The starting design is a 79-residue, three-helix minibinder that sits against a largely loop-built surface of its target, a DUF1499 domain-containing protein from Acetobacteraceae.

Target sequence: MSGGGDRPRPGIGALFARGAGGGLPPPEPIDFPRLVLPGTPNAFLAAPETHPGPKHRALPPLDLPPERVWRALRGLAADFPRTWRRAEWPELRQAEWVARTALLNFPDLVTAQVEALPDGRSAVWLYSRSLFGRSDLGANRRRGEAWLAALDAALAPR

Starting binder sequence: MSLEAVKAFAKEELERFKEFVENSPLEELDDEEIEDLADEIIELLEELAEADDEDEADDLAEEAKAAGEKFVERLEEHQ

In silico complex, binder last:
């Protein structure tokens, strides 16, 4: 293929994309400290290392102000295909996105929050899970890890 | 999500996909695999829309996701 973007390539997925709202229950914020993970292998939770509940990845606090981390987090979806923000709760520094499969638009949800710690540092919560199916073949872990890597890159010193 | 939710979702996506197939001249691509995938997707969505239990629905949803991704990937290769 001659370099990417040389010719218009309208993706078939755009013809069937339902965007942020189609076919989904109304969004509600997650109370992360009380989140109960599903018993099925179709979810991934990255949570602060101080969180006593189950999690797939423990995150150390970030030595950055919460507003800086929140701004970076809110911008990450643009780097991922078929991913739209469908809700935001700025008072909680929490937002939710839907990521949809190509063509048939099966939805996975990503919800993330930046928590302000008493010492001025930031704690991050990120939860990716499928709405339909019981096994995601690792998709939510891959997505969650990609988001965390993208966040680290966005926050790296220049 | 409940069994009824995934069945309702499947019915909606089936109708959208059938409309796409009816309005798209896929046979002009001379690619039997695209046509086979389209048939497979329709069959999977019809089965998902009529699934009787959650385990069956989970299996069908995963197969449909995979077939849809293959279809889009192959179709985009035709530019």
């Amino acid at each position: 293929m001659s370099g990417g973007g040389d010719r218009p390539r309208p993706g078939i997925g755009a013809l069937f994309a339902r965007g942020a709202g189609g076919g989904l229950p109304p969004p509600e914020p997650i109370d992360f400290p009380r989140l109960v993970l599903p018993g099925t292998p179709n979810a991934f939770l990255a949570a602060p290392e101080t969180h006593p509940g189950p999690k797939h990845r423990a995150l150390p606090p970030l030595d950055l102000p919460p507003e800086r981390v929140w701004r970076a987090l809110r911008g990450l979806a643009a780097d991922f295909p078929r991913t739209w923000r469908r809700a935001e709760w700025p008072e909680l520094r929490q937002a939710e996105w839907v990521a949809r499969t190509a063509l048939l638009n099966f939805p996975d949800l990503v919800t993330a929050q930046v928590e302000a710690l008493p010492d001025g540092r930031s704690a991050v919560w990120l939860y990716s899970r499928s709405l339909f199916g019981r096994s995601d073949l690792g998709a939510n872990r891959r997505r969650g890890e990609a988001w965390l890597a993208a966040l680290d890159a966005a926050l790296a010193p220049r | 999500m409940s069994l009824e939710a995934v069945k309702a979702f499947a019915k909606e996506e089936l109708e959208r996909f059938k409309e796409f197939v009816e309005n798209s001249p896929l046979e002009e691509l001379d690619d039997e695999e695209i046509e086979d995938l389209a048939d497979e997707i329709i069959e999977l969505l019809e089965e998902l829309a009529e699934a009787d239990d959650e385990d069956e629905a989970d299996d069908l949803a995963e197969e449909a996701k995979a077939a849809g991704e293959k279809f889009v990937e192959r179709l985009e290769e035709h530019q």

All structures and binding effects described here are inferred by computation, not observed in experiments.

The binder gathers nonpolar side chains around target A102, L103, L104 and F106, using F9 and F17 from helix 1, I41, L45 and L48 from helix 2, and A61, A64, F71 and V72 from helix 3. Binder M1, V6 and F9 meet target F132. Salt bridges link binder E12 and E13 to target R18, and binder D55 and D58 to target R134.

Each design below makes replacements in the incumbent, the best binder so far, and is compared with it.

What does E13T/G68M do to the starting design?

Prediction: Predicted affinity decreases sharply, and neither replacement is kept. Binder E13 originally forms a salt bridge with target R18, hydrogen-bonds to target N105 and rests on target L104, while binder G68 only grazes target A102 and L103. The new design cannot be placed reliably, so its contacts are unknown. Threonine may be too short, or methionine too bulky.

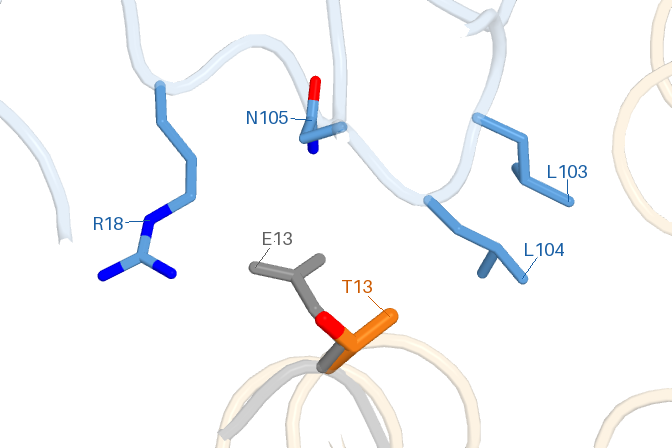
E13T laid onto the earlier pose near target R18, L104 and N105, with the old side chain gray, the new one orange and target residues blue. Here and below, any dashes link polar atoms that lie close in one sampled model; the text goes by what most predictions agree on, which may be fewer bonds.

How does S24N fare?

Prediction: Predicted affinity is about the same, and the incumbent stays. In the loop after helix 1, S24 has no lasting target contact, whereas asparagine reaches target P10. Binder R16 also trades its packing against target R18 for a hydrogen bond to the backbone of target F16, with no evident net benefit.

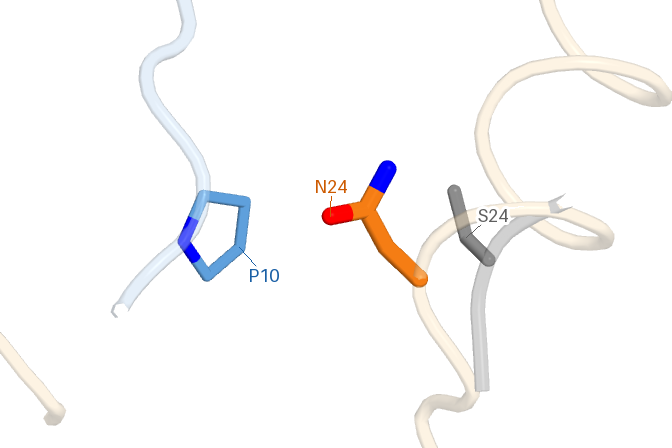
S24N beside target P10.

What follows from E13Y/R16I in helix 1?

Prediction: This design is predicted to bind far worse and is set aside. The pair removes both the attraction between binder E13 and target R18 and the possible repulsion between binder R16 and that same arginine. No dependable pose emerges, so the loss cannot be traced to either new side chain.

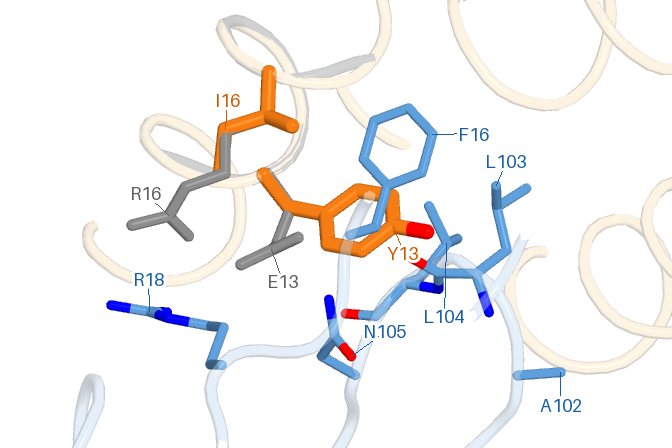
E13Y/R16I laid onto the earlier pose, near target F16, R18, L104 and N105.

What happens with M1L/E13R?

Prediction: Predicted binding holds roughly level, so the incumbent remains. At the binder's N-terminus, leucine keeps methionine's contacts with target L131 and F132 and adds target P25. Binder R13 still lies against target L104 but lacks the salt bridge and hydrogen bond of E13, and several contacts shift elsewhere. Tolerance of this charge reversal suggests that the salt bridge is dispensable, although M1L could be masking a cost.

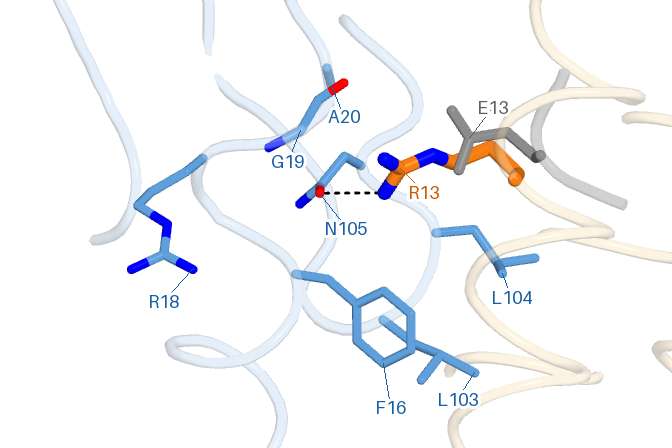
E13R with target R18, L103, L104 and N105.

How does L48M in helix 2 compare?

Prediction: It is predicted to boost binding, and this design becomes the incumbent. Leucine and methionine both touch target F106. Elsewhere, binder R16 moves away from the like-charged target R18, and binder D58 stops packing against target R134. The flexible, unbranched methionine may fit the aromatic ring more comfortably, but the contacts do not clearly explain the gain.

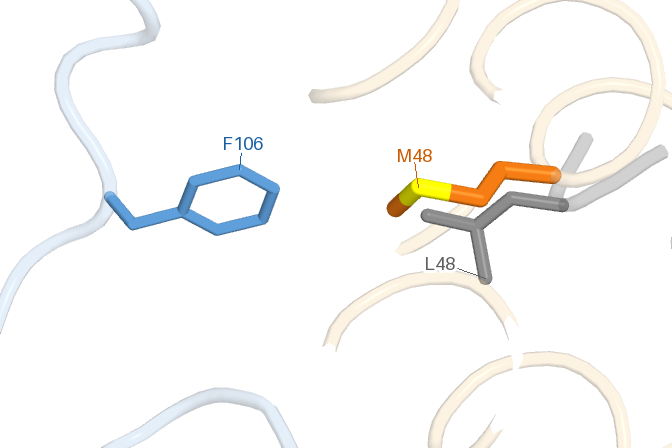
L48M next to target F106.

What does E13T/I41W do on that background?

Prediction: The pair is predicted to diminish binding greatly and is dropped. In the incumbent, E13 and I41 both contact target L104, and E13 also engages target R18 and N105. The new design has no trustworthy pose. Tryptophan may crowd target L104, but E13T has now appeared in two steep predicted losses, and neither replacement is tested alone.

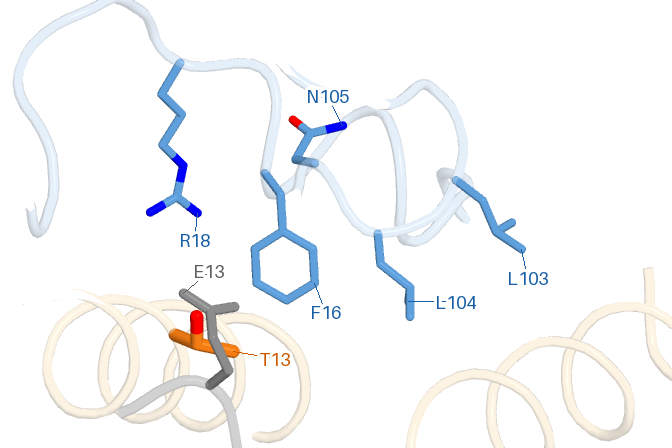
E13T among target F16, R18, L103, L104 and N105.

What is the effect of reversing a charge in helix 3 with D58K?

Prediction: Predicted affinity hardly moves, and D58 stays. Aspartate hydrogen-bonds to the backbone of target G133. Lysine gives up that bond but lies along target G133 and R134, while binder A61 loses touch with target F106. A negative charge does not appear necessary here.

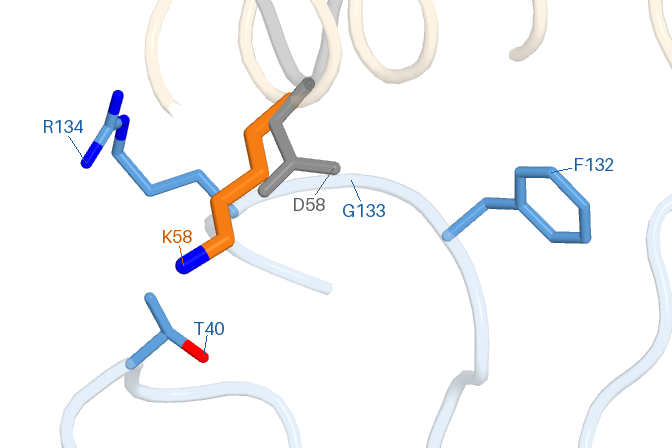
D58K near target F132, G133 and R134.

And D58L at the same position?

Prediction: Predicted affinity decreases, so the incumbent stands. Leucine contacts target F132 and G133 without the hydrogen bond to the backbone. Since lysine loses that bond at no apparent cost, a likelier explanation is that a branched, wholly nonpolar side chain is ill suited to the polar backbone of this loop.

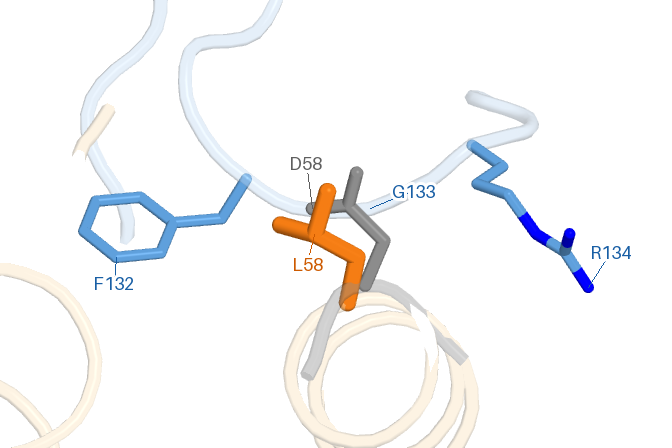
D58L against target F132, G133 and R134.

What comes of N23E/G68E?

Prediction: This design is predicted to bind better, and both replacements join L48M in the incumbent. Position 23 in helix 1 has no persistent target contact before or after. In helix 3, where glycine merely brushes target L103, E68 hydrogen-bonds to target T101 and to the backbone of target A102, L103 and L104, and packs along that stretch.

A carboxylate is well suited to accepting hydrogen bonds from successive backbone NH groups. This is a plausible source of the gain, though the pair is never separated. Meanwhile, binder R16 returns to the vicinity of target R18, and binder A61 leaves target F106.

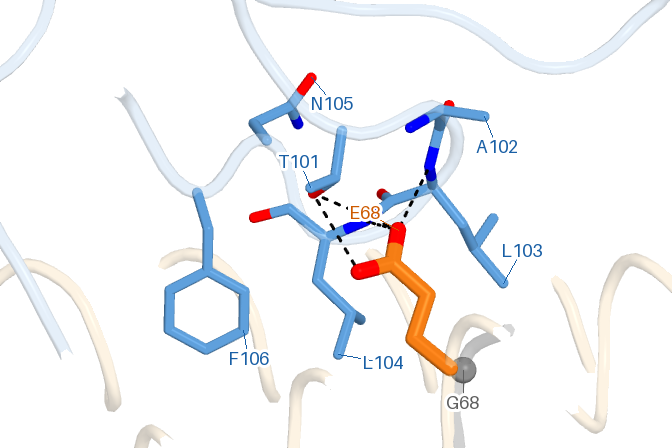
G68E beside the target segment from T101 to F106.

How does E13Q alone affect binding?

Prediction: Binding is predicted to be essentially unchanged, and E13 is retained. Glutamine preserves the contact with target L104 and the hydrogen bond to target N105, but forms no salt bridge with target R18. This single replacement suggests that the charge at binder position 13 matters little when length and polarity are preserved.

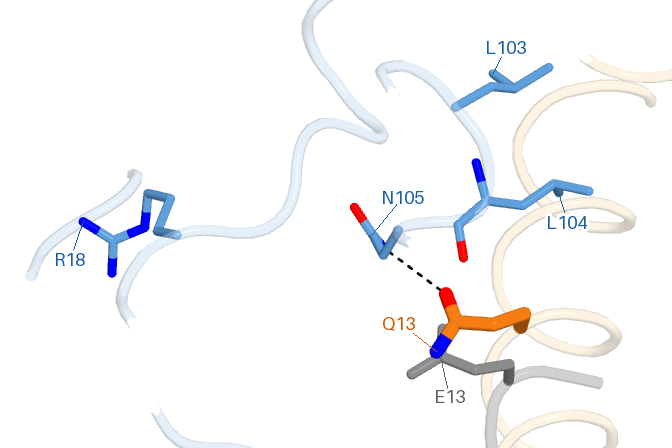
E13Q with target R18, L103, L104 and N105.

Where does M1Q/A61E leave the design?

Prediction: Predicted affinity stays about level, and the pair is not adopted. Binder Q1 loses methionine's hold on target L131 and F132, and position 61 in helix 3 switches from target F132 to target L103. The binder as a whole sits differently, so this says little about how either polar residue would fare in the incumbent's pose.

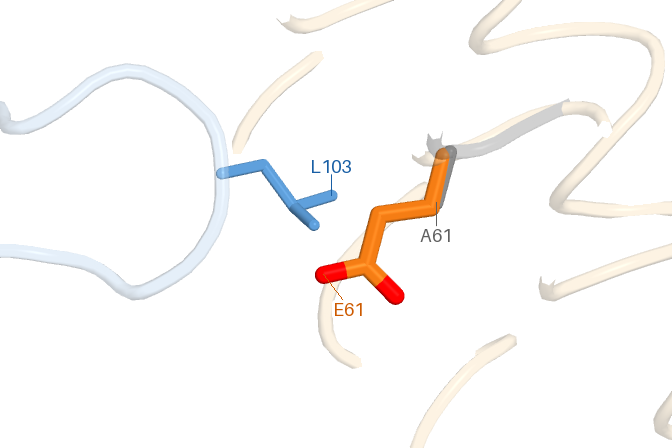
A61E near target L103, with the old binder laid onto the new pose.

What about V6S/E62D?

Prediction: Predicted affinity increases, and both replacements are carried forward. In helix 1, serine touches target F132 as valine does. In helix 3, E62 engages only target S135, whereas the shorter D62 hydrogen-bonds to the backbone of both target R134 and S135 and also contacts target G133.

Binder M1 gains a backbone-to-backbone hydrogen bond with target L131, binder L45 and D55 gain packing with target L104 and R134 respectively, and binder M48 leaves target F106. The smaller side chains may let the binder settle closer to this target loop, but their individual shares are unknown.

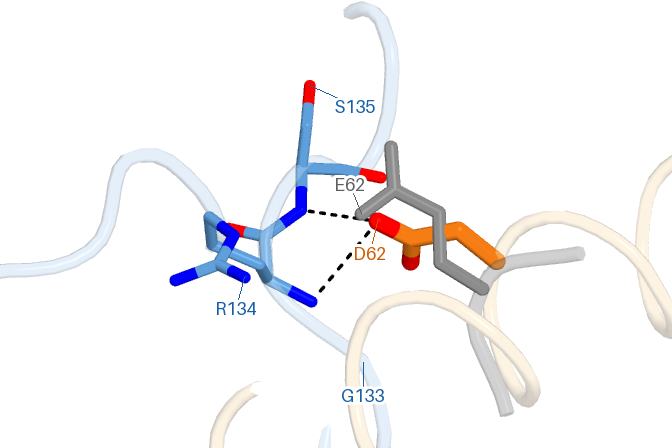
E62D alongside target G133, R134 and S135.

How does the new incumbent respond to E13F/L75I?

Prediction: The pair is predicted to diminish binding and is not kept. By now, binder E13 contacts only target L104. Phenylalanine adds target R18 and N105, and I75 in helix 3 reaches target I12 where leucine has no regular partner. These extra contacts do not explain the loss, though an aromatic ring may be a poor neighbor for the polar target side chains.

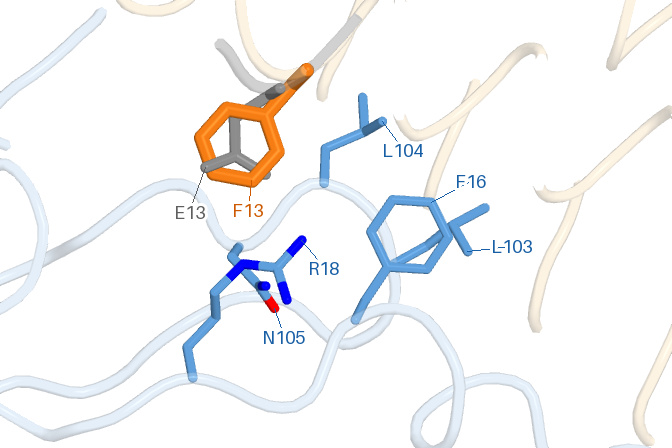
E13F amid target F16, R18, L104 and N105.

What changes with S24F/E68Q?

Prediction: The design is predicted to bind about as well as the incumbent, which stays. Binder F24 gives its loop new contacts with target R9 and P10. Binder Q68 retains hydrogen bonds to target T101 and the L104 backbone but loses those to target A102 and L103, consistent with an amide having one acceptor oxygen. Binder D55 also stops packing against target R134. Gains and losses may cancel, or both may be small.

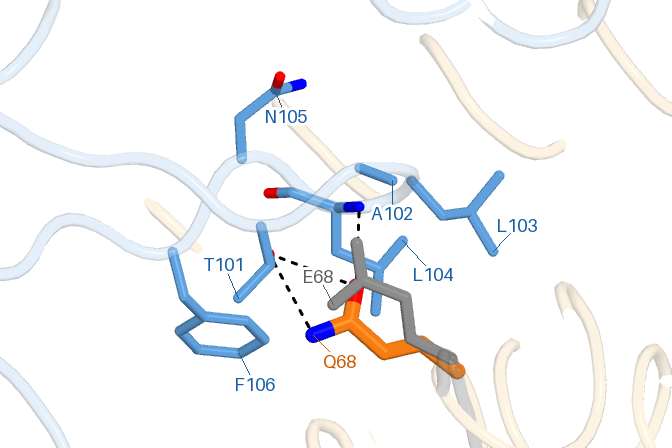
E68Q beside target residues T101 through F106.

How does D58N/H78E in helix 3 turn out?

Prediction: There is no appreciable change in predicted affinity, and neither replacement is taken up. Asparagine reproduces aspartate's hydrogen bond to the target G133 backbone and its packing with target G133 and R134, again suggesting that polarity suffices at binder position 58. Near the binder's C-terminus, H78 has no stable contact and E78 only skims target R9.

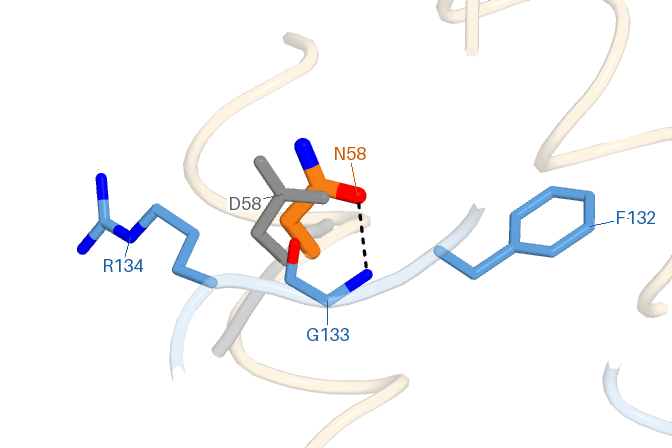
D58N with target F132, G133 and R134.

What does P25T do in the binder's first connecting loop?

Prediction: Predicted binding is much the same, so proline remains. Neither residue makes sustained contact with the target. Binder L45 loses its contact with target L104, apparently at little cost.

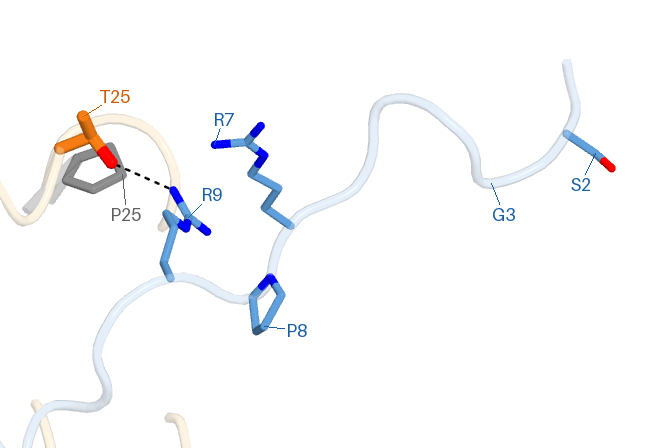
Binder P25T shown with target S2, G3, R7, P8 and R9.

What is the result of E13L/D62E?

Prediction: This design is predicted to bind worse, and the incumbent holds. Binder L13 keeps target L104 and adds target F106, while E62 falls back to target S135 alone, losing the hydrogen bond to the target R134 backbone. Among other shifts, the backbone bond between binder M1 and target L131 disappears, as does the contact of binder S6 with target F132. This fits a preference for aspartate at position 62, but a nonpolar residue at position 13 may also contribute.

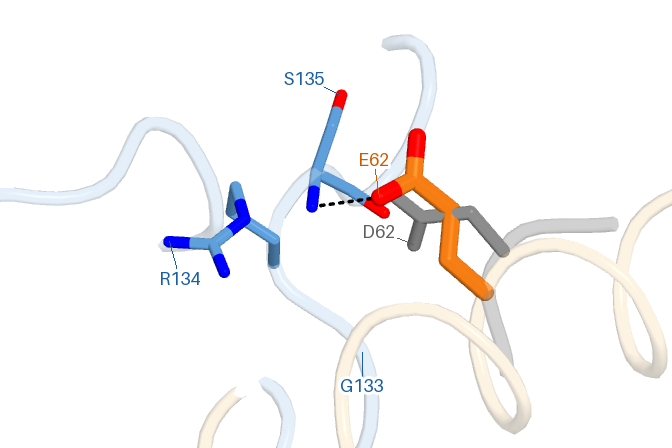
D62E next to target G133, R134 and S135.

How does L29Q compare with the incumbent?

Prediction: Predicted affinity is effectively unchanged, and the replacement is left out. This binder loop position has no consistent target partner as either leucine or glutamine, so its polarity seems to matter little to the interface.

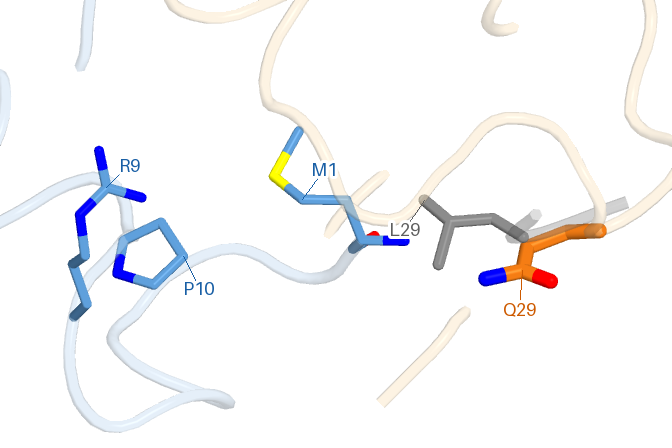
L29Q shown with target M1, R9 and P10.

Which design is best overall?

Prediction: V6S/N23E/L48M/E62D/G68E, which is predicted to bind far better than the starting design and has a confidently modelled interface.

Final binder sequence: MSLEASKAFAKEELERFKEFVEESPLEELDDEEIEDLADEIIELLEEMAEADDEDEADDLADEAKAAEEKFVERLEEHQ

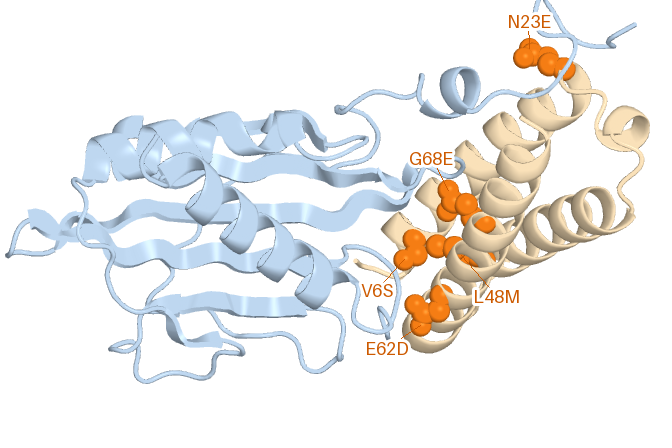
The whole final complex, with the target pale blue, the binder pale orange and side chains that differ from the start as orange spheres.

What does this target want from a binder?

The predictions favor a nonpolar surface over target L103, L104, F106 and F132. Binder F17, F71 and V72 cover the first, F17, I41 and L45 the second, F9, A61 and A64 the third, and M1, F9 and A61 the fourth. Methionine is favored over leucine at binder position 48, although its direct contact does not persist.

They also favor polar side chains that reach the target's loop backbones: glutamate at binder position 68 for target T101 through L104, and aspartate at 62 for target R134 and S135. These arrive with N23E and V6S respectively, so their importance is inferred from contacts. Binder D55 and D59 add salt bridges to target R134.

At binder position 13, the predictions favor a long polar side chain, with glutamate, glutamine and arginine all tolerated. Threonine, leucine and aromatic residues there are best avoided, though each is seen only alongside another replacement. Position 58 accepts aspartate, asparagine or lysine but disfavors leucine, and the replacements tried at binder loop positions 24, 25 and 29 offer no predicted gain.